# Designing an antibody Fv against a PE family protein from Prauserella

The target was a PE family protein from Prauserella, possibly a single domain of it: MDLETAEGLVAKADWIVDQLEEQATIARELTSTQPPAEDPGSVHFNNVAVRMFELGADNVKAQWEHARAIAEKLRKALNVYKESDEQAGTDVKNAGGGDGGGLYN

The starting antibody Fv, numbered sequentially along each chain, was: VH: EVQLVESGGGLVQPGGSLRLSCAASGFTFSLYYMHWVRQAPGKGLEWVASIYLPTGSTYYADSVKGRFTISADTSKNTAYLQMNSLRAEDTAVYYCARDSLLDLSIYDALAYWGQGTLVTVSS VL: DIQMTQSPSSLSASVGDRVTITCRASQSISDYLAWYQQKPGKAPKLLIYSASSLQSGVPSRFSGSRSGTDFTLTISSLQPEDFATYYCQQNYFRPFTFGQGTKVEIK

The predicted pose of the binder on its target:
């Protein structure tokens, strides 16, 4: 796996975290729905819908946590890879001279 | 060890502006959410703003939206809170905080806090 | 917004007493609730996360539990250093809201 591919995977994981943040807002709003009318059928339908939206909100939150954990794991792996590459590049720079820089902040 | 140090608090008149800083050390700054939480004198805690450092995405409490801007400079490991159009009700100790452990954890509670910086908005 | 109603607002207890503080959420927040301790002039300190998990370095006399939307912080045997104000916080969805706080005073 090359560095460019690893950086791309990290960016995709972070994009997913941002998407799940937006979905969390929608999920929260949906859990506060009210029945369109007060008849028993409308109230029953709304109760079922709220239960389904609560399950969806829980799933969104869990997916958000998972995406963050994946992003963290990928970054830790990428940092180890970059430290090894910087060590090799530092050895080359010391022999040839020059100024180096990091690939990430 | 994780350290967060706030600075930039002080006395300012209503309608004024102030910029708070949160200097971070002891962790890889660019991996986390950073948060600002405030506490008015003798009152409870209120979440103010968050930034997701990997993407720069920002989130605000309704009470400050449009007036406050959270930002960060990853080269300086520092988060900022720009506070404009300040009001008396913005008087508080402002804490920066980092979310909890993300090492496969399923929680995001605030395990790391700075010691806070006081902002007083008064005539 | 998810409201967190904390009770009592204050209490007095003796060293060795069992202390219970409650927090009620206005809607389901699953287990996304944290408890913090704050001493005068200091930042909050995380005690409990995920409703019942003890943060590293926190004494085992602290515990948390959940029943539906009701959450409880228990100090099994109050110590002199536990004199503080305690806050709950939901971290399910933004805005992340806190309870009003419970001041625990030692008799």
């Amino acid at each position: 796996m090359d560095l460019e591919t690893a950086e791309g995977l990290v960016a995709k994981a972070d994009w997913i975290v941002d998407q799940l943040e937006e979905q969390a807002t929608i999920a929260r709003e949906l859990t506060s729905t009210q029945p369109p009318a007060e008849d028993p059928g409308s109230v029953h339908f709304n109760n079922v819908a709220v239960r389904m939206f609560e399950l969806g909100a829980d799933n969104v939150k869990a997916q958000w946590e998972h995406a963050r954990a994946i992003a963290e794991k990928l970054r830790k792996a990428l940092n180890v890879y970059k430290e090894s590459d910087e060590q090799a590049g530092t050895d080359v720079k010391n022999a040839g001279g020059g100024d180096g820089g990091g690939l990430y902040n | 060890e994780v350290q967060l140090v706030e600075s930039g608090g002080g006395l300012v008149q209503p309608g004024g502006s102030l910029r708070l800083s949160c200097a971070a050390s002891g962790f890889t700054f660019s991996l986390y959410y950073m948060h600002w939480v405030r506490q008015a004198p003798g009152k409870g805690l209120e979440w103010v703003a968050s930034i997701y450092l990997p993407t720069g995405s920002t989130y605000y409490a309704d009470s400050v939206k449009g007036r406050f801007t959270i930002s960060a400079d990853t080269s300086k490991n520092t988060a900022y809170l720009q506070m404009n159009s300040l009001r008396a009700e913005d008087t508080a100790v402002y804490y920066c905080a980092r979310d909890s452990l993300l090492d496969l954890s399923i929680y995001d509670a605030l395990a790391y806090w700075g010691q806070g910086t006081l902002v007083t908005v008064s005539s | 917004d998810i409201q967190m109603t904390q009770s009592p607002s204050s209490l007095s207890a003796s060293v060795g007493d069992r202390v219970t503080i409650t927090c009620r959420a206005s809607q389901s927040i699953s287990d996304y609730l944290a408890w913090y301790q704050q001493k005068p002039g200091k930042a909050p300190k995380l005690l409990i996360y995920s409703a019942s998990s003890l943060q590293s370095g926190v004494p085992s006399r602290f515990s948390g539990s959940r029943s539906g939307t009701d959450f409880t912080l228990t100090i099994s045997s109050l110590q002199p250093e536990d004199f503080a104000t305690y806050y709950c916080q939901q971290n399910y969805f933004r805005p992340f809201t806190f309870g009003q706080g419970t001041k625990v005073e030692i008799k």

All structures and outcomes described here were predicted, and none was measured.

## Round 1

Following the changes heavy-chain L to A at position 104, light-chain Y to F at 92 and light-chain R to Y at 94, the target was predicted to be bound less well than by the baseline, the starting design. L104 had rested against target A69 and K73, Y92 had hydrogen-bonded to target D58, and R94 had formed a salt bridge with target E21. The changes removed nonpolar surface, a hydroxyl and a charge, but the variant could not be placed reliably and their effects could not be separated.

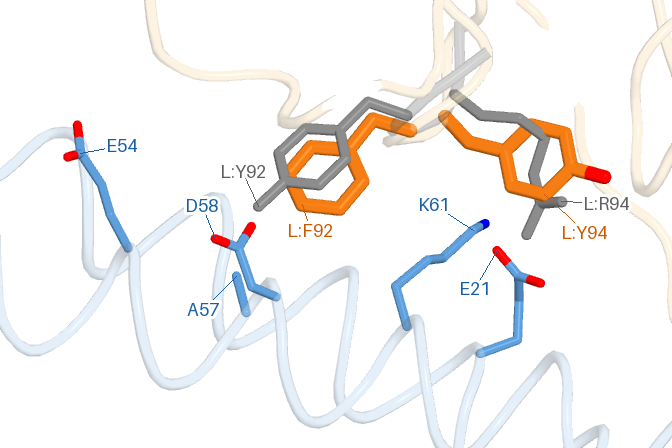
Light-chain Y to F at 92 and R to Y at 94 near target E21, D58 and K61, with old side chains gray, new ones orange and target residues blue. Throughout, dashed lines are the polar contacts of just the one model drawn; the text counts only contacts that most of the models share.

## Round 2

When light-chain F to Y at position 93 was introduced, predicted binding weakened. F93 in CDR-L3 had lain against target A24, R28 and A57. Tyrosine lost the A57 contact, and new contacts from heavy-chain L101 and L102 did not compensate. The alanine-lined patch probably suited a ring without a polar hydroxyl.

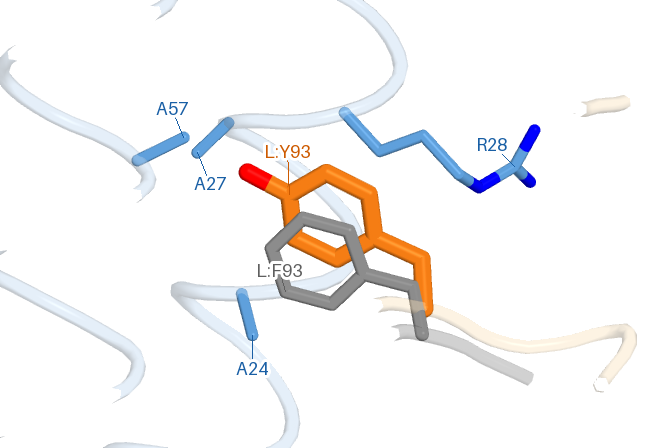
Light-chain F to Y at 93 beside target A24, R28 and A57.

## Round 3

In the variant with heavy-chain L to Y at position 104, the predicted interaction was roughly preserved. This CDR-H3 residue traded its packing against target A69 and K73 for glancing contact with E65, H66 and A69, suggesting that the leucine's fit mattered little. The baseline was retained.

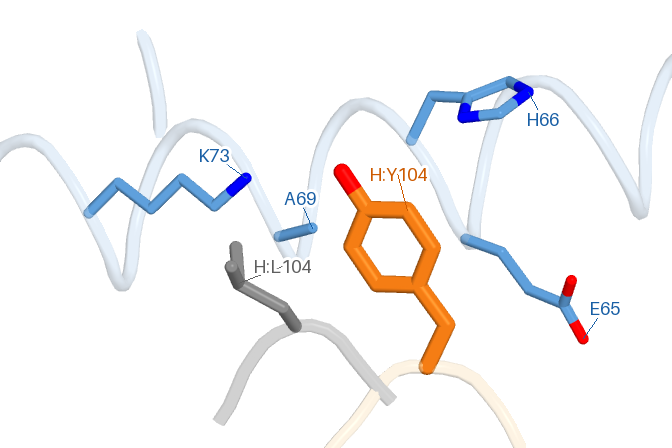
Heavy-chain L to Y at 104 near target E65, H66, A69 and K73, with the old binder overlaid on the new pose.

## Round 4

The consequence of heavy-chain D to I at position 103 was much weaker predicted binding. D103 in CDR-H3 had formed a salt bridge with target K76, which an uncharged isoleucine could not make. That loss was a plausible cause, although no dependable pose emerged to support it.

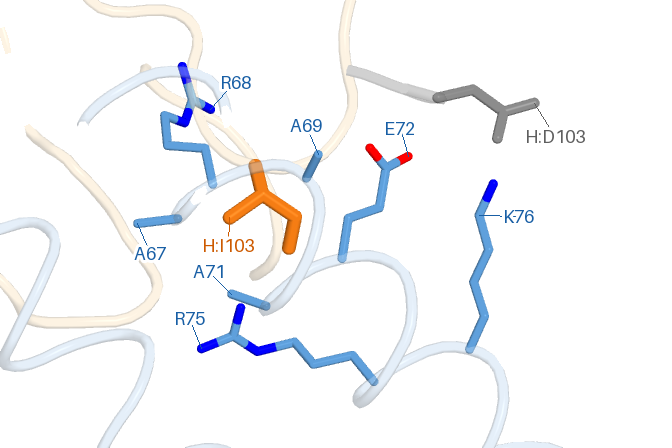
Heavy-chain D to I at 103, overlaid on the earlier pose near target E72, R75 and K76.

## Round 5

Upon changing heavy-chain Y to W at position 33 and light-chain S to Y at 30, the complex was predicted to form far less readily. Y33 in CDR-H1 had hydrogen-bonded to target E21 and W64 and packed against W64 and R68, while S30 had only grazed target D58. Either larger side chain might have crowded the interface, but the variant's placement was uncertain.

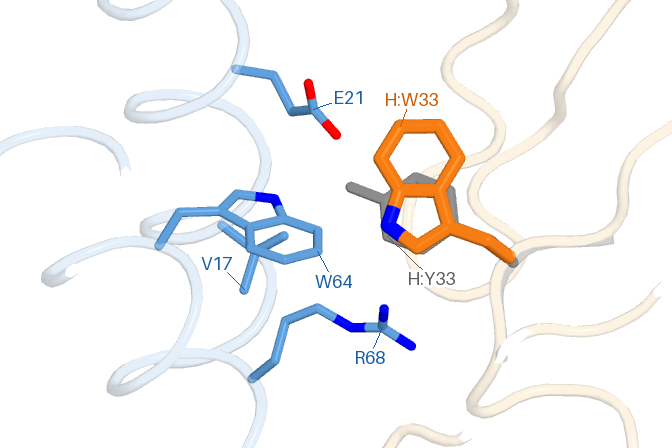
Heavy-chain Y to W at 33, overlaid on the earlier pose near target E21, W64 and R68.

## Round 6

Following heavy-chain L to A at position 104 and light-chain Y to Q at 92, the target was predicted to be bound far less well than by the baseline. Glutamine could offer hydrogen bonds, but lacked the ring that Y92 had laid against target A57 and K61. With no reliable pose, and with heavy-chain L104 shortened as well, the loss could not be assigned to either change.

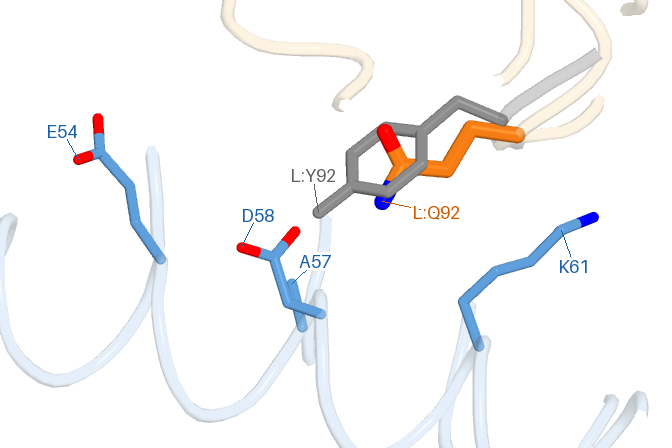
Light-chain Y to Q at 92, overlaid on the earlier pose near target A57, D58 and K61.

## Round 7

When heavy-chain L to P at position 31 was introduced, predicted binding improved. Both residues packed against target R75, so the contacts did not explain the gain. Proline restricts backbone motion and may have steadied CDR-H1. This variant became the baseline.

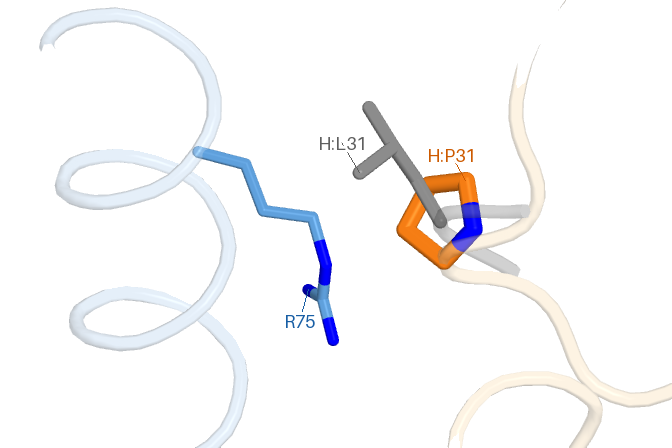
Heavy-chain L to P at 31 beside target R75.

## Round 8

In the variant with heavy-chain P to N at position 31, heavy-chain Y to E at 33 and light-chain Y to L at 92, the predicted interaction was greatly weakened. The antibody adopted a different pose. N31 met target E83, L92 lay against target H66 and A69, and E33 paired with target K76 but sat near the like-charged E72. Removing both tyrosines had plausibly cost the original pose its anchors, and the baseline stood.

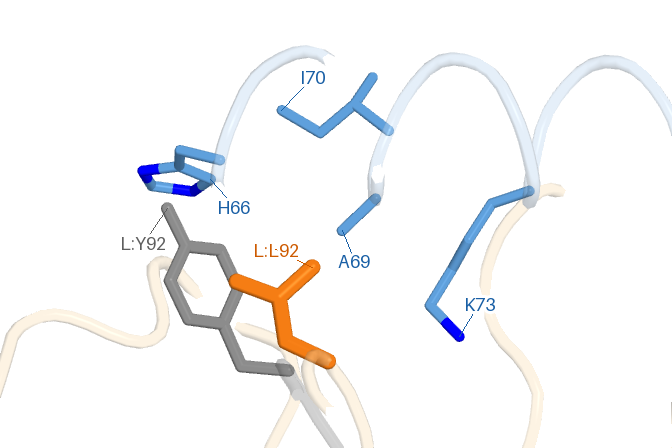
Light-chain Y to L at 92 near target H66 and A69, with the old binder overlaid on the new pose.

## Round 9

The consequence of heavy-chain F to L at position 29 and light-chain R to K at 94 was stronger predicted binding. Heavy-chain position 29 made no steady target contact before or after. K94 kept the salt bridge with target E21, although the backbone hydrogen bond to target R28 was absent from this model. The contacts left the gain unexplained, and both changes entered the baseline.

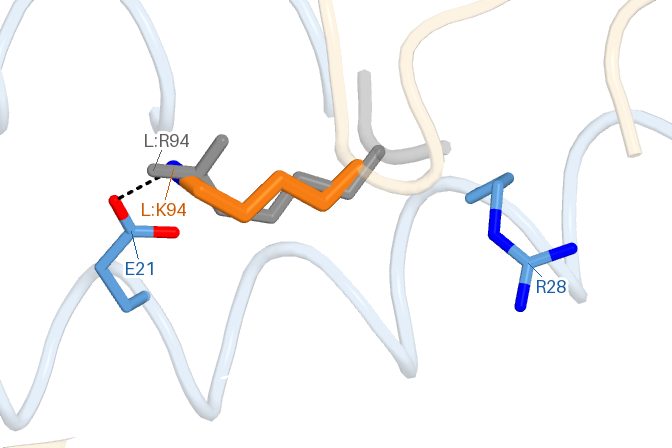
Light-chain R to K at 94 near target E21 and R28.

## Round 10

Upon changing light-chain S to F at position 30, the complex was predicted to form far less readily, and no convincing pose was found. The small, polar serine in CDR-L1 had only brushed target D58. A bulky nonpolar ring may have fitted poorly beside this acidic surface, consistent with the result in round 5, which included tyrosine here.

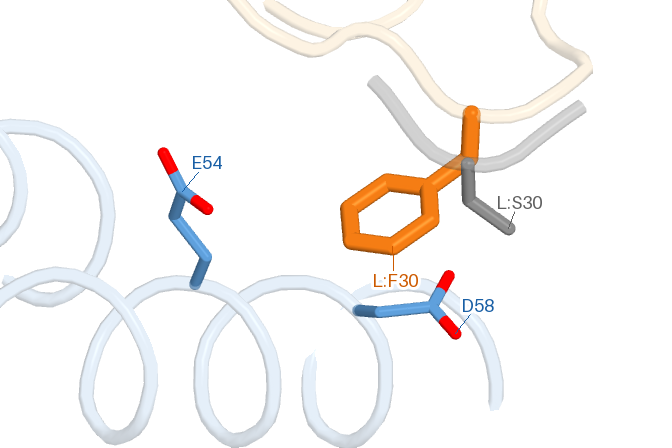
Light-chain S to F at 30 near target E54 and D58.

## Round 11

Following heavy-chain L to G at position 102, heavy-chain I to T at 106 and light-chain S to Y at 28, the target was predicted to be bound better than by the baseline. S28 had touched target E54, whereas Y28 packed against both E54 and D58 and hydrogen-bonded to D58. Heavy-chain position 102 remained without steady contact, and T106 gave up the isoleucine's packing on target R68 and A69, merely skimming E65.

Elsewhere, heavy-chain Y52 gained contact with target R68 and light-chain Q27 bonded to the backbone of target R28. Heavy-chain D108 lost its packing on target W64, and light-chain D1 lost its salt bridge with target R28. The tyrosine's longer reach offered a plausible explanation for the gain, but it was not tested alone. All three changes were carried forward.

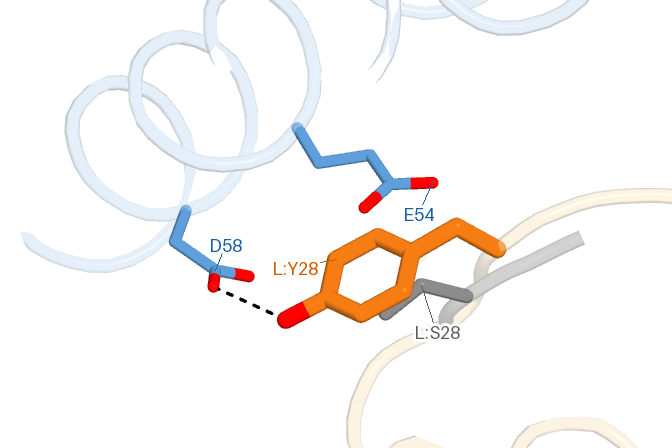
Light-chain S to Y at 28 beside target E54 and D58.

## Round 12

When the light-chain changes F to Y at position 93, K to T at 94 and P to N at 95 were introduced, predicted binding weakened sharply. The first repeated the unfavorable change of round 2, the second removed the charge that had paired with target E21, and the third replaced a proline near target R28 that may have shaped CDR-L3. Any could have contributed, and the pose was unresolved.

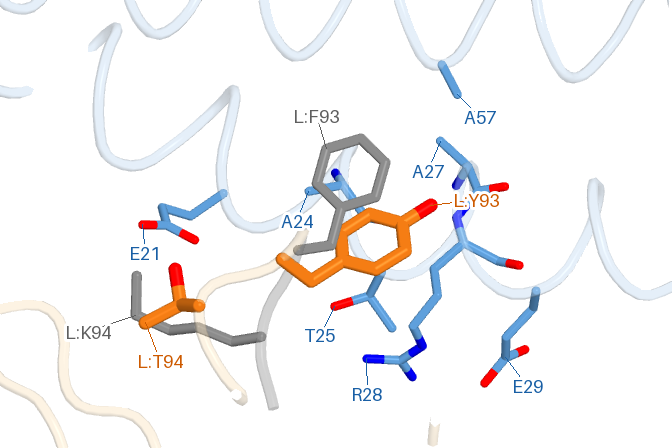
Light-chain F to Y at 93 and K to T at 94, overlaid on the earlier pose near target E21, A24, R28 and A57.

## Round 13

In the variant with heavy-chain P to I at position 31, heavy-chain P to K at 54 and light-chain S to K at 30, the predicted interaction was weakened. I31 still touched target R75 but lacked the backbone hydrogen bond to target R68 that P31 made in this baseline. K54 kept contact with target D14 but lost R75, and K30 only grazed target D58. Neither lysine formed a salt bridge, and losing the prolines may have loosened the loops. Extra packing by heavy-chain Y33 did not offset this.

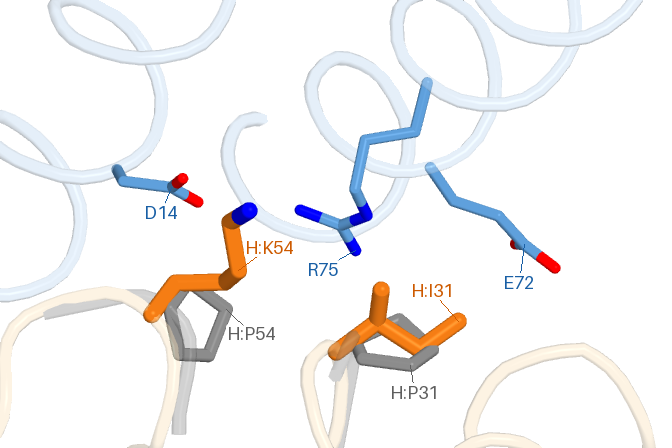
Heavy-chain P to I at 31 and P to K at 54 near target D14, E72 and R75.

## Round 14

The consequence of heavy-chain D to K at position 99, heavy-chain Y to R at 107 and light-chain N to S at 91 was much weaker predicted binding. D99 had paired with target R68, Y107 had packed against target W64, E65 and R68, and N91 had made a backbone hydrogen bond to target K61. New positive charges near R68 would probably have been repelled, though no trustworthy pose was obtained.

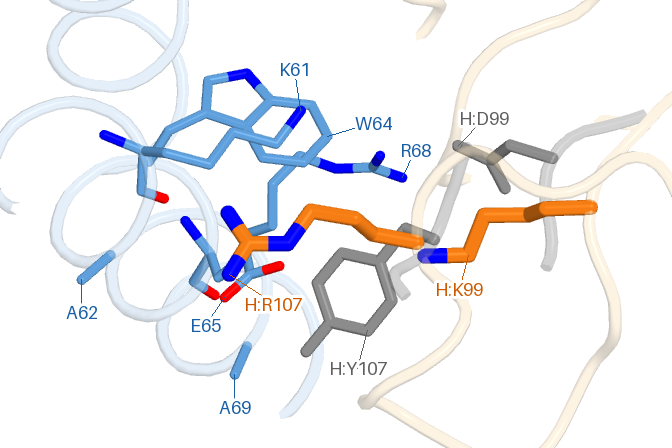
Heavy-chain Y to R at 107 and D to K at 99, overlaid on the earlier pose near target W64, E65 and R68.

## Round 15

Upon making the heavy-chain changes Y to F at position 33, Y to R at 52 and Y to H at 107, the complex was predicted to form less readily. F33 kept its packing but lost the hydrogen bonds to target E21 and W64. R52 formed salt bridges with target D14 and D18, yet approached the positive R68 and R75. H107 exchanged broad packing for a hydrogen bond to target E65. Heavy-chain D108 switched from target K61 to R68, and light-chain N91 also lost its bond to K61. The new polar contacts apparently did not repay these costs.

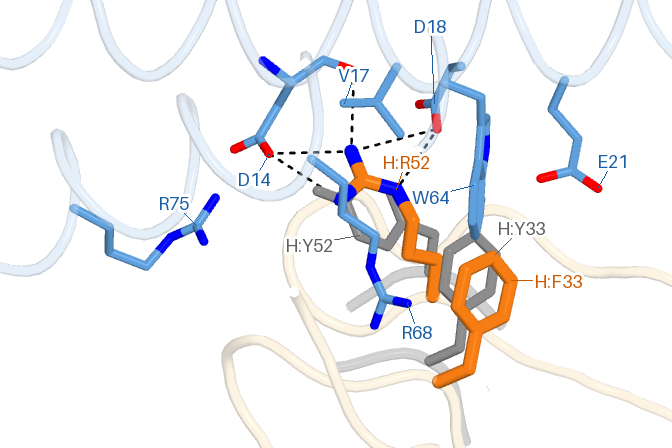
Heavy-chain Y to R at 52 and Y to F at 33 near target D14, D18, E21, W64, R68 and R75.

## The final design

The best design was the baseline established in round 11: VH: EVQLVESGGGLVQPGGSLRLSCAASGFTLSPYYMHWVRQAPGKGLEWVASIYLPTGSTYYADSVKGRFTISADTSKNTAYLQMNSLRAEDTAVYYCARDSLGDLSTYDALAYWGQGTLVTVSS VL: DIQMTQSPSSLSASVGDRVTITCRASQYISDYLAWYQQKPGKAPKLLIYSASSLQSGVPSRFSGSRSGTDFTLTISSLQPEDFATYYCQQNYFKPFTFGQGTKVEIK

It carried heavy-chain L29, P31, G102 and T106 and light-chain Y28 and K94. It was predicted to bind far better than the starting design, with moderate confidence in the modelled interface.

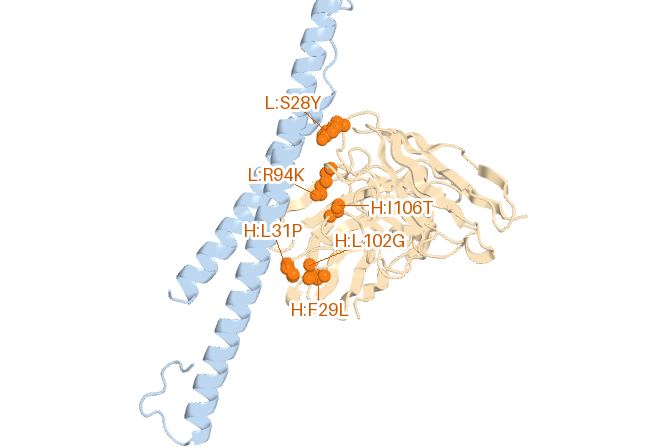
The final complex, with the target pale blue, the binder pale orange and side chains that differ from the start as orange spheres.

## What the predictions favored

On this helical surface, the predictions favored tyrosines that combined packing with hydrogen bonding: heavy-chain Y33 at target E21 and W64, heavy-chain Y52 at target D14 and V17, and light-chain Y28, Y32 and Y92 along target E54, D58, K61 and E65. Heavy-chain Y107 covered target W64 and R68, while heavy-chain T55 and S57 offered small hydroxyl groups to target D18. Single changes supported phenylalanine at light-chain 93, against the target's alanines, and proline at heavy-chain 31, beside target R75.

The favored designs also matched charges, pairing heavy-chain D99 and D108 with target R68 and K61, and light-chain K94 with target E21. Aspartate was preferred to isoleucine at heavy-chain 103, although its salt bridge was not evident in the final model.

The clearest things to avoid were a bulky ring at light-chain 30 and an added hydroxyl at light-chain 93. On the less direct evidence of combined changes, the predictions also disfavored replacing the contacting tyrosines or placing positive charge near target R68 and R75.